# A minibinder against a Pseudomonas ABM domain protein

The binder covered a surface made of both helices and strands on its target, an ABM domain-containing protein from Pseudomonas. An exposed strand edge offered backbone hydrogen bonds, while the helices beside it presented nonpolar side chains interspersed with glutamates.

Target sequence: MAIRRPLEHQLLIQSRPGHEAALAELLDRLISAAHQLPGCQSYEVQLPATTSDVWRLRGRWADSASLEAYLELPEQHLLGEIFERHALSLQACIDEAPSLGHTYREAS

Starting binder, 92 residues: SSLRKYFILNGDTLRLVVETEPDDGDVYLEFEVNLADPDDIEEFMEELEKRGGDKYDEAFERVRKLRKENGSDYPGIISLLLKALELALISV

In silico complex, binder last:
Amino acid sequence: MAIRRPLEHQLLIQSRPGHEAALAELLDRLISAAHQLPGCQSYEVQLPATTSDVWRLRGRWADSASLEAYLELPEQHLLGEIFERHALSLQACIDEAPSLGHTYREAS
Amino acid sequence: SSLRKYFILNGDTLRLVVETEPDDGDVYLEFEVNLADPDDIEEFMEELEKRGGDKYDEAFERVRKLRKENGSDYPGIISLLLKALELALISV
């Protein structure tokens, strides 16, 4: 294999009104599970601003195999529960991470 | 340019999109699936299998088995589809 290709994983979750505490609890469990995996370089949640109902999760993974391991965890059933019970919508994307130019990271 | 892959679940609607970025996003692939319609779900799984080889086999086999045993009202089918959808985003 293997050329390592870091990946960025993002989730946008629009909470149902009044479900913010339940959503936060389930997301904390998902984020905690991510941090247990050695390929997780970061995984953070951006809470909605006062006038917004959208939560953004952003994770960086060392390679596709690392992110696949996260997606195979039993905790991933929580994402289904989040969507079915606590969210109006869910959007996901996975992209190559911005720093693919590994030999040069900063100019100056 | 790079490909942007994403899906959106909103109510009973799933939309899976693959497009180019940043050049006005030519759409290479777009599915729109009614999650309340078991035939739409089956067609979607079949289309992904054609494009992804055996990557989805475990997840889709489970979805089909649970639908056969429990009908289309099985709780948690969405969780299995979400796993397959996220794996689809990783596919090359």

In the binder's first strand, Phe7 and Leu9 paired through their backbones with target Ala92 and Leu90. Its third helix lay against the target's helices and reached across to target Ile94. All structures described here were computed, and every gain, loss or lack of change in binding was likewise an estimate rather than a measurement.

In each round, a script made substitutions in the parent sequence, meaning the best design up to that point. Only improvements were carried forward.

## The first strand and third helix

Round 1 made L3V in the first strand, where binder Leu3 had no stable contact with the target. Predicted binding was essentially unchanged. Val3 grazed target Asp95, and binder Lys5 gained a backbone hydrogen bond to target Ile94, but neither brought a clear benefit.

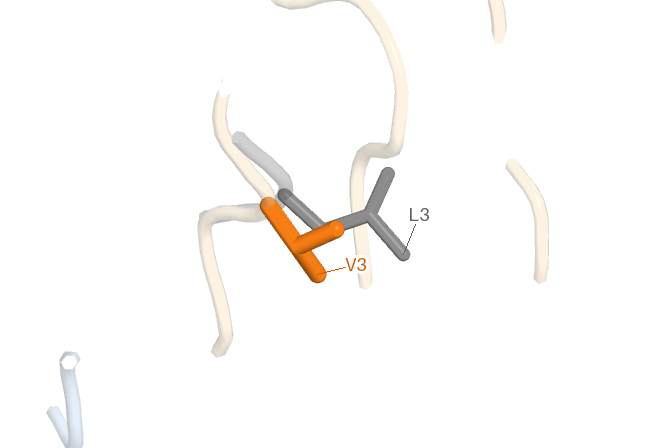
L3V is shown with the old side chain in gray and the new in orange; target residues, blue in close-ups, are too distant to appear here. Dashes in these pictures mark polar contacts in a single prediction; the text follows the consensus of the predictions, so the two can differ.

Round 2 introduced I78M in the third helix, where binder Ile78 rested against target Glu84. The substitution was predicted to boost binding and entered the parent sequence. Met78 reached target Phe83 as well as Glu84, and binder Lys55 settled against target Glu68. Methionine's longer, flexible chain probably let it span the aromatic ring and the nonpolar stem of Glu84.

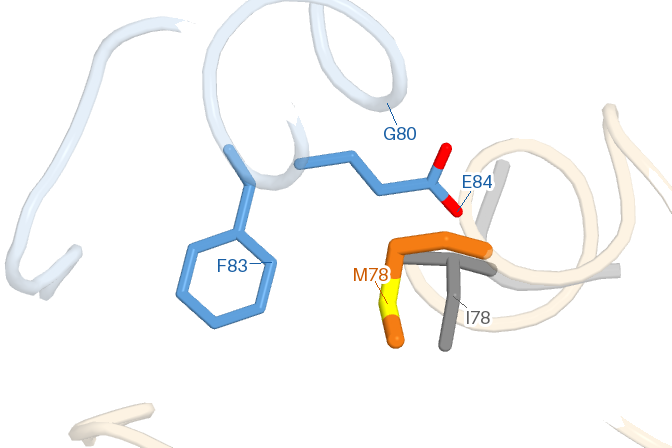
I78M is shown with target Gly80, Phe83 and Glu84.

In round 3, E86T replaced a third-helix glutamate that hydrogen-bonded to target His9 and touched Leu71. The design was predicted to bind about as well as before. Thr86 kept Leu71 but lacked the hydrogen bond, while binder Met78 gained target Gly80 and binder Leu89 lost target Ala92. The bond may have only just repaid the cost of partly burying a charge.

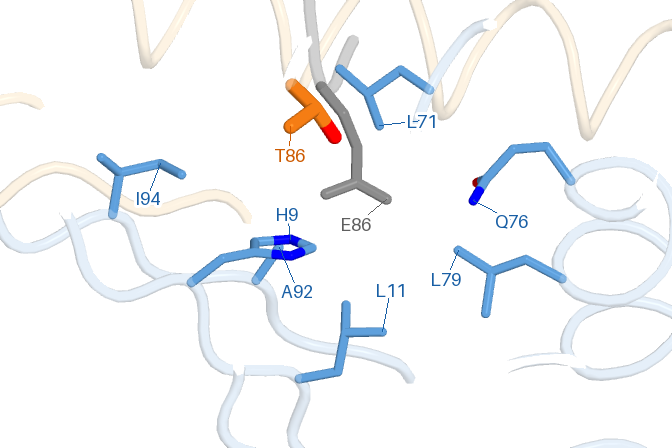
E86T is shown among target His9, Leu11, Leu71 and Ala92.

Round 4 combined R4Y+I8T in the first strand, where Arg4 brushed target Asp95 and Ile8 lay against target Gln91. Predicted binding was stronger, and both substitutions joined Met78 in the parent sequence. Tyr4 lightly touched target His102, while Thr8 met both Gln91 and Tyr104. Threonine favors strands and may suit these partly polar neighbors, but neither substitution was tested alone, so the credit could not be divided.

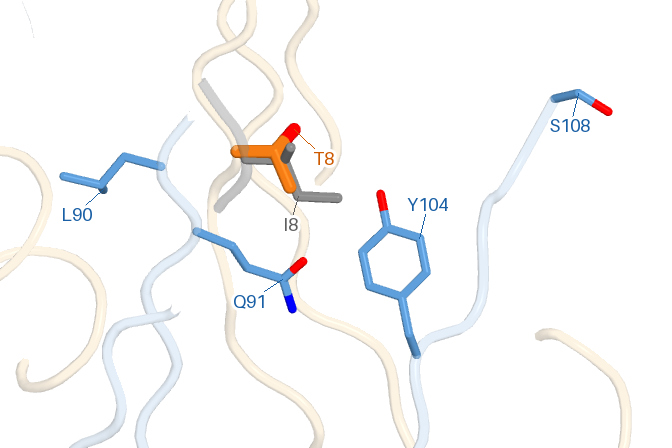
I8T is shown with target Leu90, Gln91 and Tyr104.

## Along the target's helices

Round 5 made M78A, shortening the binder side chain that spanned target Phe83 and Glu84. Predicted binding was far weaker. Ala78 retained only Phe83, and binder Ser79 touched target Gly80 while losing its hydrogen bond to the backbone of target His77. Taken with the isoleucine result, this suggested that position 78 needed enough reach to fill the patch.

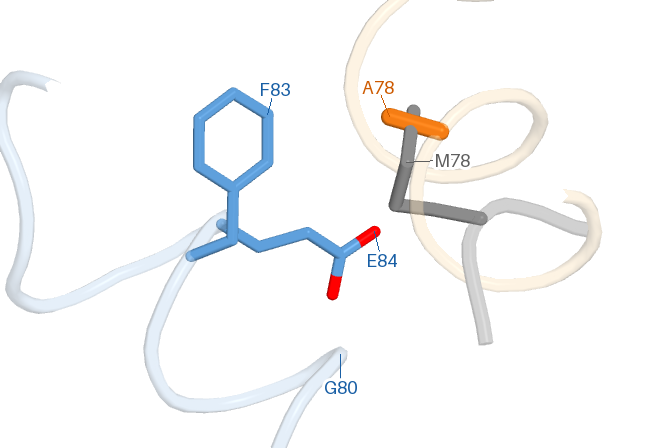
M78A is shown beside target Gly80, Phe83 and Glu84.

In round 6, K55R altered the second-helix lysine that formed a salt bridge with target Glu68. The variant was predicted to bind worse. Arg55 kept the bridge and lay against Glu68, but binder Leu89 lost target Cys93. Positive charge alone was apparently insufficient, and the broader guanidinium group may have disturbed the fit.

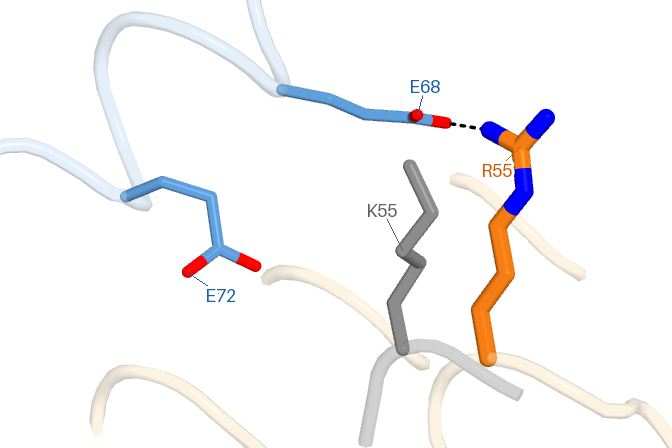
K55R is shown with target Glu68 and Glu72.

Round 7 placed P75V in the loop before the third helix, where binder Pro75 made no lasting target contact. This was predicted to diminish binding. Yet Val75 touched target His77, Gly80, Glu81 and Glu84, and binder Glu86 gained target Ala92. Losing proline's restraint on the loop, or setting a nonpolar group against an acidic surface, may have outweighed the added contact.

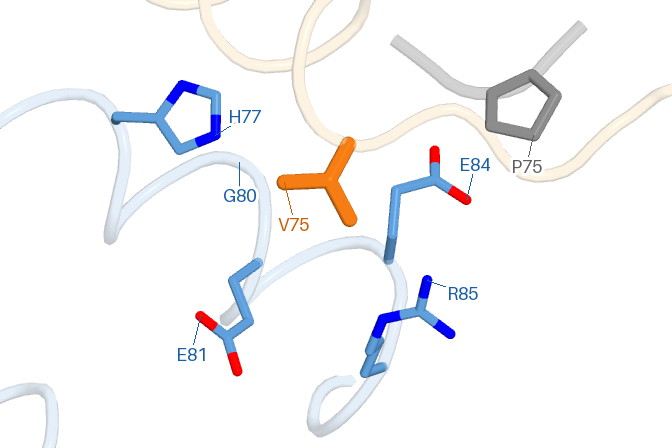
P75V is shown near target His77, Gly80, Glu81 and Glu84, with the old binder overlaid on the new pose.

Round 8 tested P75V+L82I, changing that proline together with a third-helix leucine that touched target Leu79. Predicted binding was weaker. Val75 met target Gly80, Glu81 and Glu84, and Ile82 kept Leu79, but binder Leu89 lost target Ala92 and Cys93. Since P75V was unfavorable alone, the effect of L82I remained unclear.

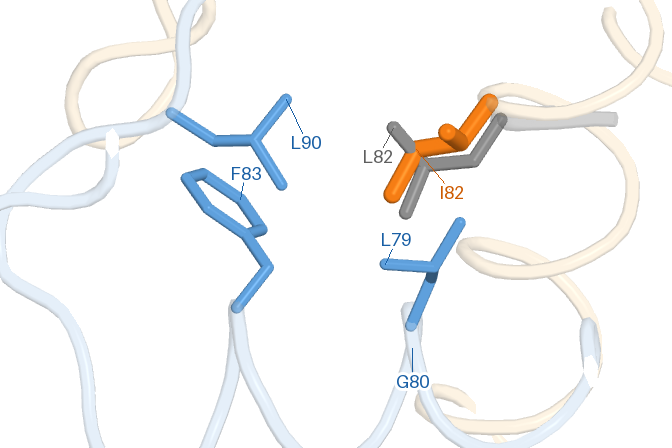
L82I is shown with target Leu79, Gly80, Phe83 and Leu90.

In round 9, L87F enlarged a third-helix residue lying against target Glu68 and Leu71. The resulting design was predicted to bind worse. Phe87 extended to target Glu72 as well, and binder Tyr6 gained target Gln91, while binder Leu89 lost target Cys93. The rigid ring may have been too bulky to sit there without displacing its neighbors.

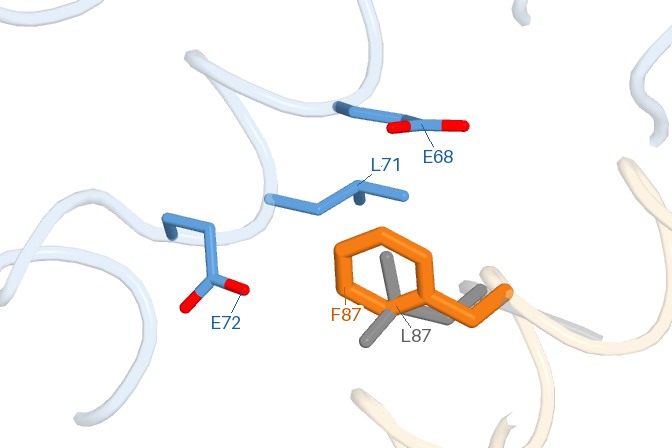
L87F is shown against target Glu68, Leu71 and Glu72.

Round 10 applied E86T to the updated parent sequence, again replacing the glutamate that engaged target His9 and Leu71. Predicted binding held roughly level. Thr86 touched both without the hydrogen bond, and the binder shifted. Its Tyr4 reached target Glu96, Ala97 and Pro98, perhaps offsetting the packing lost by binder Lys83 at target Glu72 and by binder Leu89 at target Ala92 and Cys93.

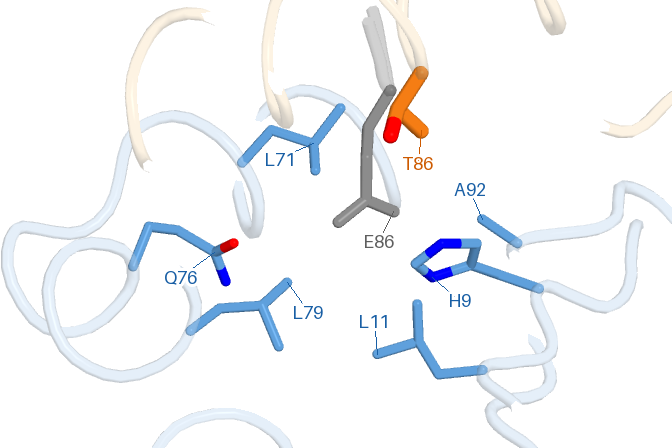
E86T is shown with target His9, Leu71, Gln76 and Leu79.

## The third helix and its approach loop

Round 11 introduced Y74M at a binder loop position with no persistent target contact. The substitution was predicted to diminish binding. Met74 made no such contact either, so the interface did not explain the result, although the tyrosine might have supported the binder's own fold.

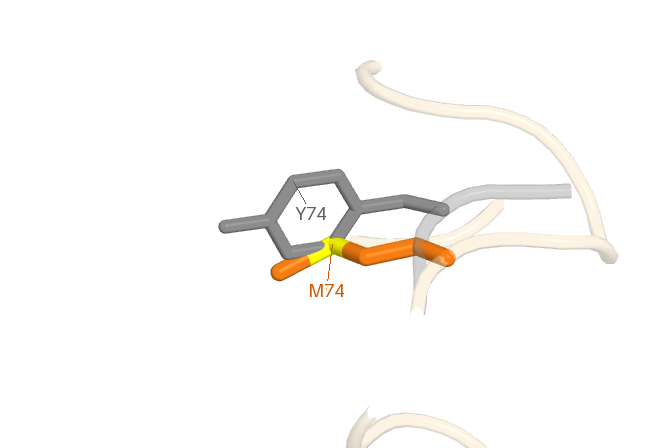
Y74M is shown with no target residue near enough to draw.

Round 12 made I90N near the end of the third helix, where binder Ile90 nestled against target Leu67 and Ile94. The variant was predicted to bind far worse. Asn90 kept Leu67 and hydrogen-bonded to the backbone and side chain of target Ser64, but lost Ile94. These bonds, formed in competition with water, probably could not replace a hydrophobic link between the target's helix and strand.

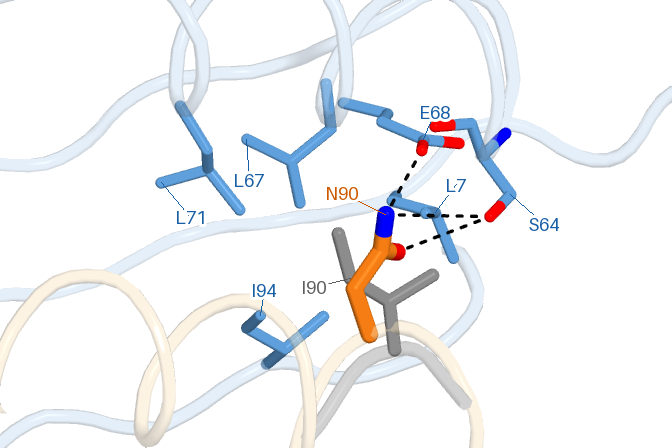
I90N is shown among target Ser64, Leu67 and Ile94.

Round 13 paired Y56I+E86T. Binder Tyr56, in the second helix, had no regular target partner, whereas Glu86 engaged target His9 and Leu71. There was little change in predicted binding. Ile56 stayed off the interface, and Thr86 touched both of the glutamate's partners without hydrogen bonding. New contacts from binder Tyr4 and Tyr6 to target residues 96–98 may have balanced packing lost at target Glu72, Ala92 and Ile94.

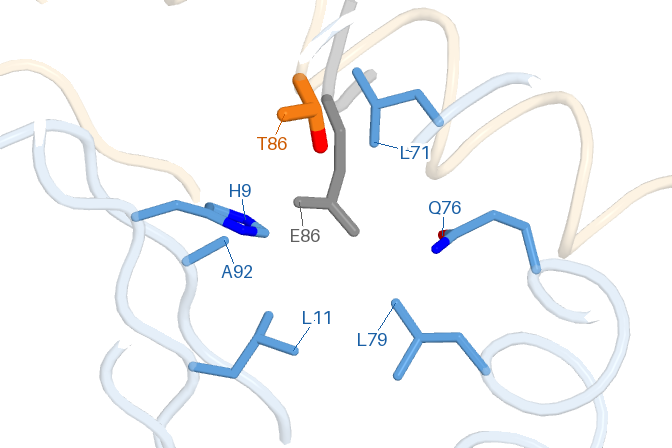
E86T is shown near target His9, Leu11 and Leu71.

In round 14, P75V+E86T replaced the binder's noncontacting loop proline and the glutamate bonded to target His9. Predicted binding was weaker. The binder shifted, with Val75 against target His77, Gly80, Glu81 and Glu84, and Thr86 against Leu71 alone. The first strand gained target Glu96 and Pro98, while the third helix lost packing at Glu72, Ala92 and Cys93. The earlier single substitutions pointed to P75V as the likelier cause.

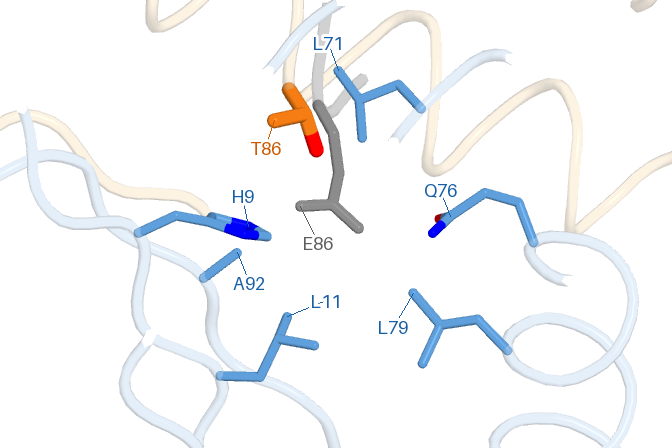
E86T is shown beside target His9, Leu71 and Ala92.

## The strand face and the interface rim

Round 15 made Y6Q in the first strand, where binder Tyr6 lay against target Cys93 and Tyr104. This was predicted to diminish binding sharply. Gln6 kept Cys93 but lost Tyr104, suggesting that the broad aromatic ring had helped the binder engage the target's strand and loop together.

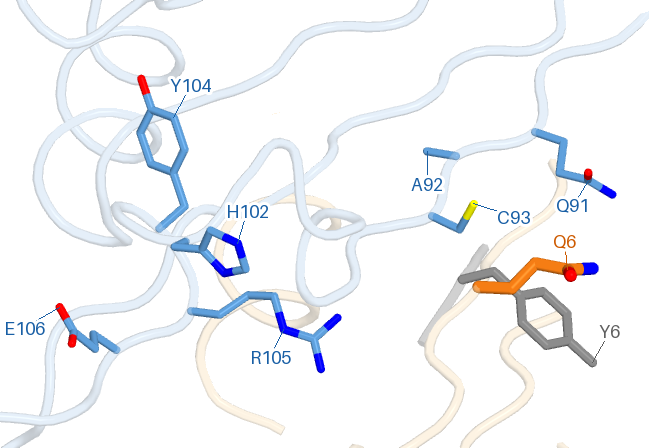
Y6Q is shown with target Gln91, Cys93 and Tyr104.

Round 16 combined N70H+P75V, in the binder's second helix and following loop, where neither original residue consistently touched the target. The design was predicted to bind worse. His70 found no partner, while Val75 met target Glu81, Glu84 and Arg85. Binder Glu86 gained target Ala92, and binder Leu89 lost target Cys93. The result resembled that of P75V alone, leaving any effect of N70H unresolved.

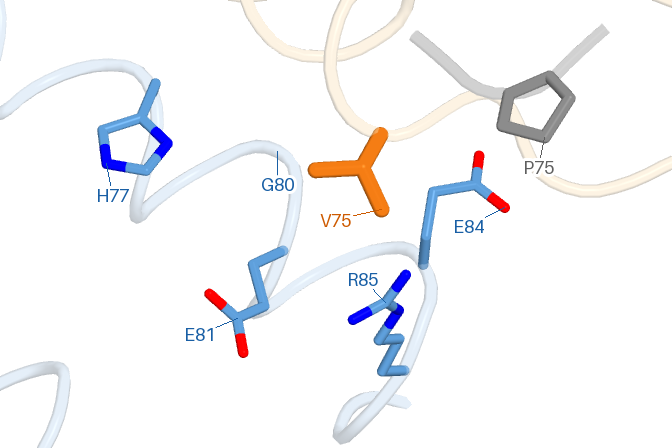
P75V is shown near target Glu81, Glu84 and Arg85, with the old binder superimposed on the new pose.

In round 17, Y6H put a smaller ring in place of the binder tyrosine touching target Cys93 and Tyr104. Predicted binding was weaker. His6 retained only Cys93, which binder Tyr4 now also touched, and packing was lost at binder Thr8, Lys83 and Leu89. Histidine cost less than glutamine had, perhaps because it kept a flat ring, but apparently lacked the size to reach Tyr104.

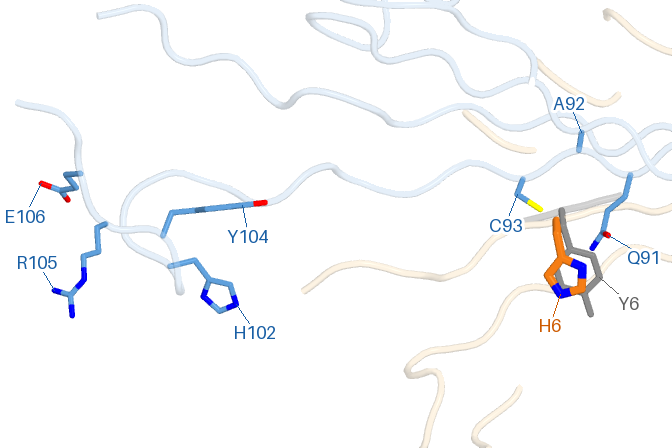
Y6H is shown with target Cys93, His102 and Tyr104.

Round 18 tested E30D+K55F. Binder Glu30, in the third strand, had no stable target contact, while Lys55 formed the salt bridge to target Glu68. The pair was predicted to diminish binding. Neither Asp30 nor Phe55 held a contact with the target. Loss of the bridge was a plausible cause, though the substitutions were not tested separately.

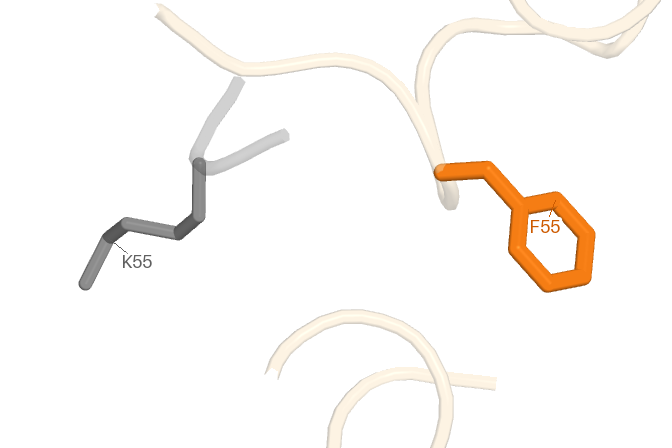
K55F is shown with the old binder overlaid on the new pose and no target residue within drawing range.

## The interface as a whole

The best design was the parent sequence established in round 4, carrying R4Y+I8T+I78M. Its predicted binding was far stronger than that of the starting binder, and its interface was modelled with confidence.

Final sequence: SSLYKYFTLNGDTLRLVVETEPDDGDVYLEFEVNLADPDDIEEFMEELEKRGGDKYDEAFERVRKLRKENGSDYPGIMSLLLKALELALISV

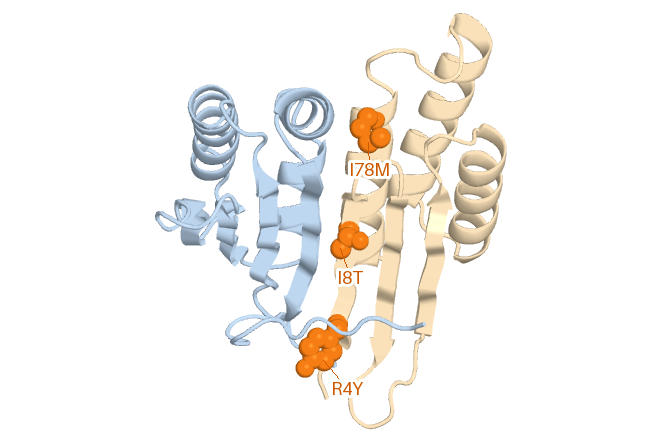
The final complex is shown with the target in pale blue, the binder in pale orange and the side chains changed by R4Y+I8T+I78M as orange spheres.

The predictions favored a binder that paired its Phe7 and Leu9 backbone with the target's strand edge and set a large aromatic, Tyr6, against target Cys93 and Tyr104. Tyr4 and Thr8 were favored as a pair. On the third helix, the preferred side chains were a long, flexible nonpolar one at 78 for target Phe83 and Glu84, a moderately sized aliphatic one at 87 for Glu68 and Leu71, and a hydrophobic one at 90 for Leu67 and Ile94. Lysine at binder position 55 was the preferred partner for target Glu68, while position 86 tolerated either glutamate or threonine.

The predictions weighed most heavily against alanine at binder position 78, asparagine at 90 and glutamine at 6. They also disfavored histidine at 6, arginine at 55, phenylalanine at 87, and the loop substitutions Y74M and P75V. Added contacts alone were a poor guide, since several designs gained them while predicted binding weakened.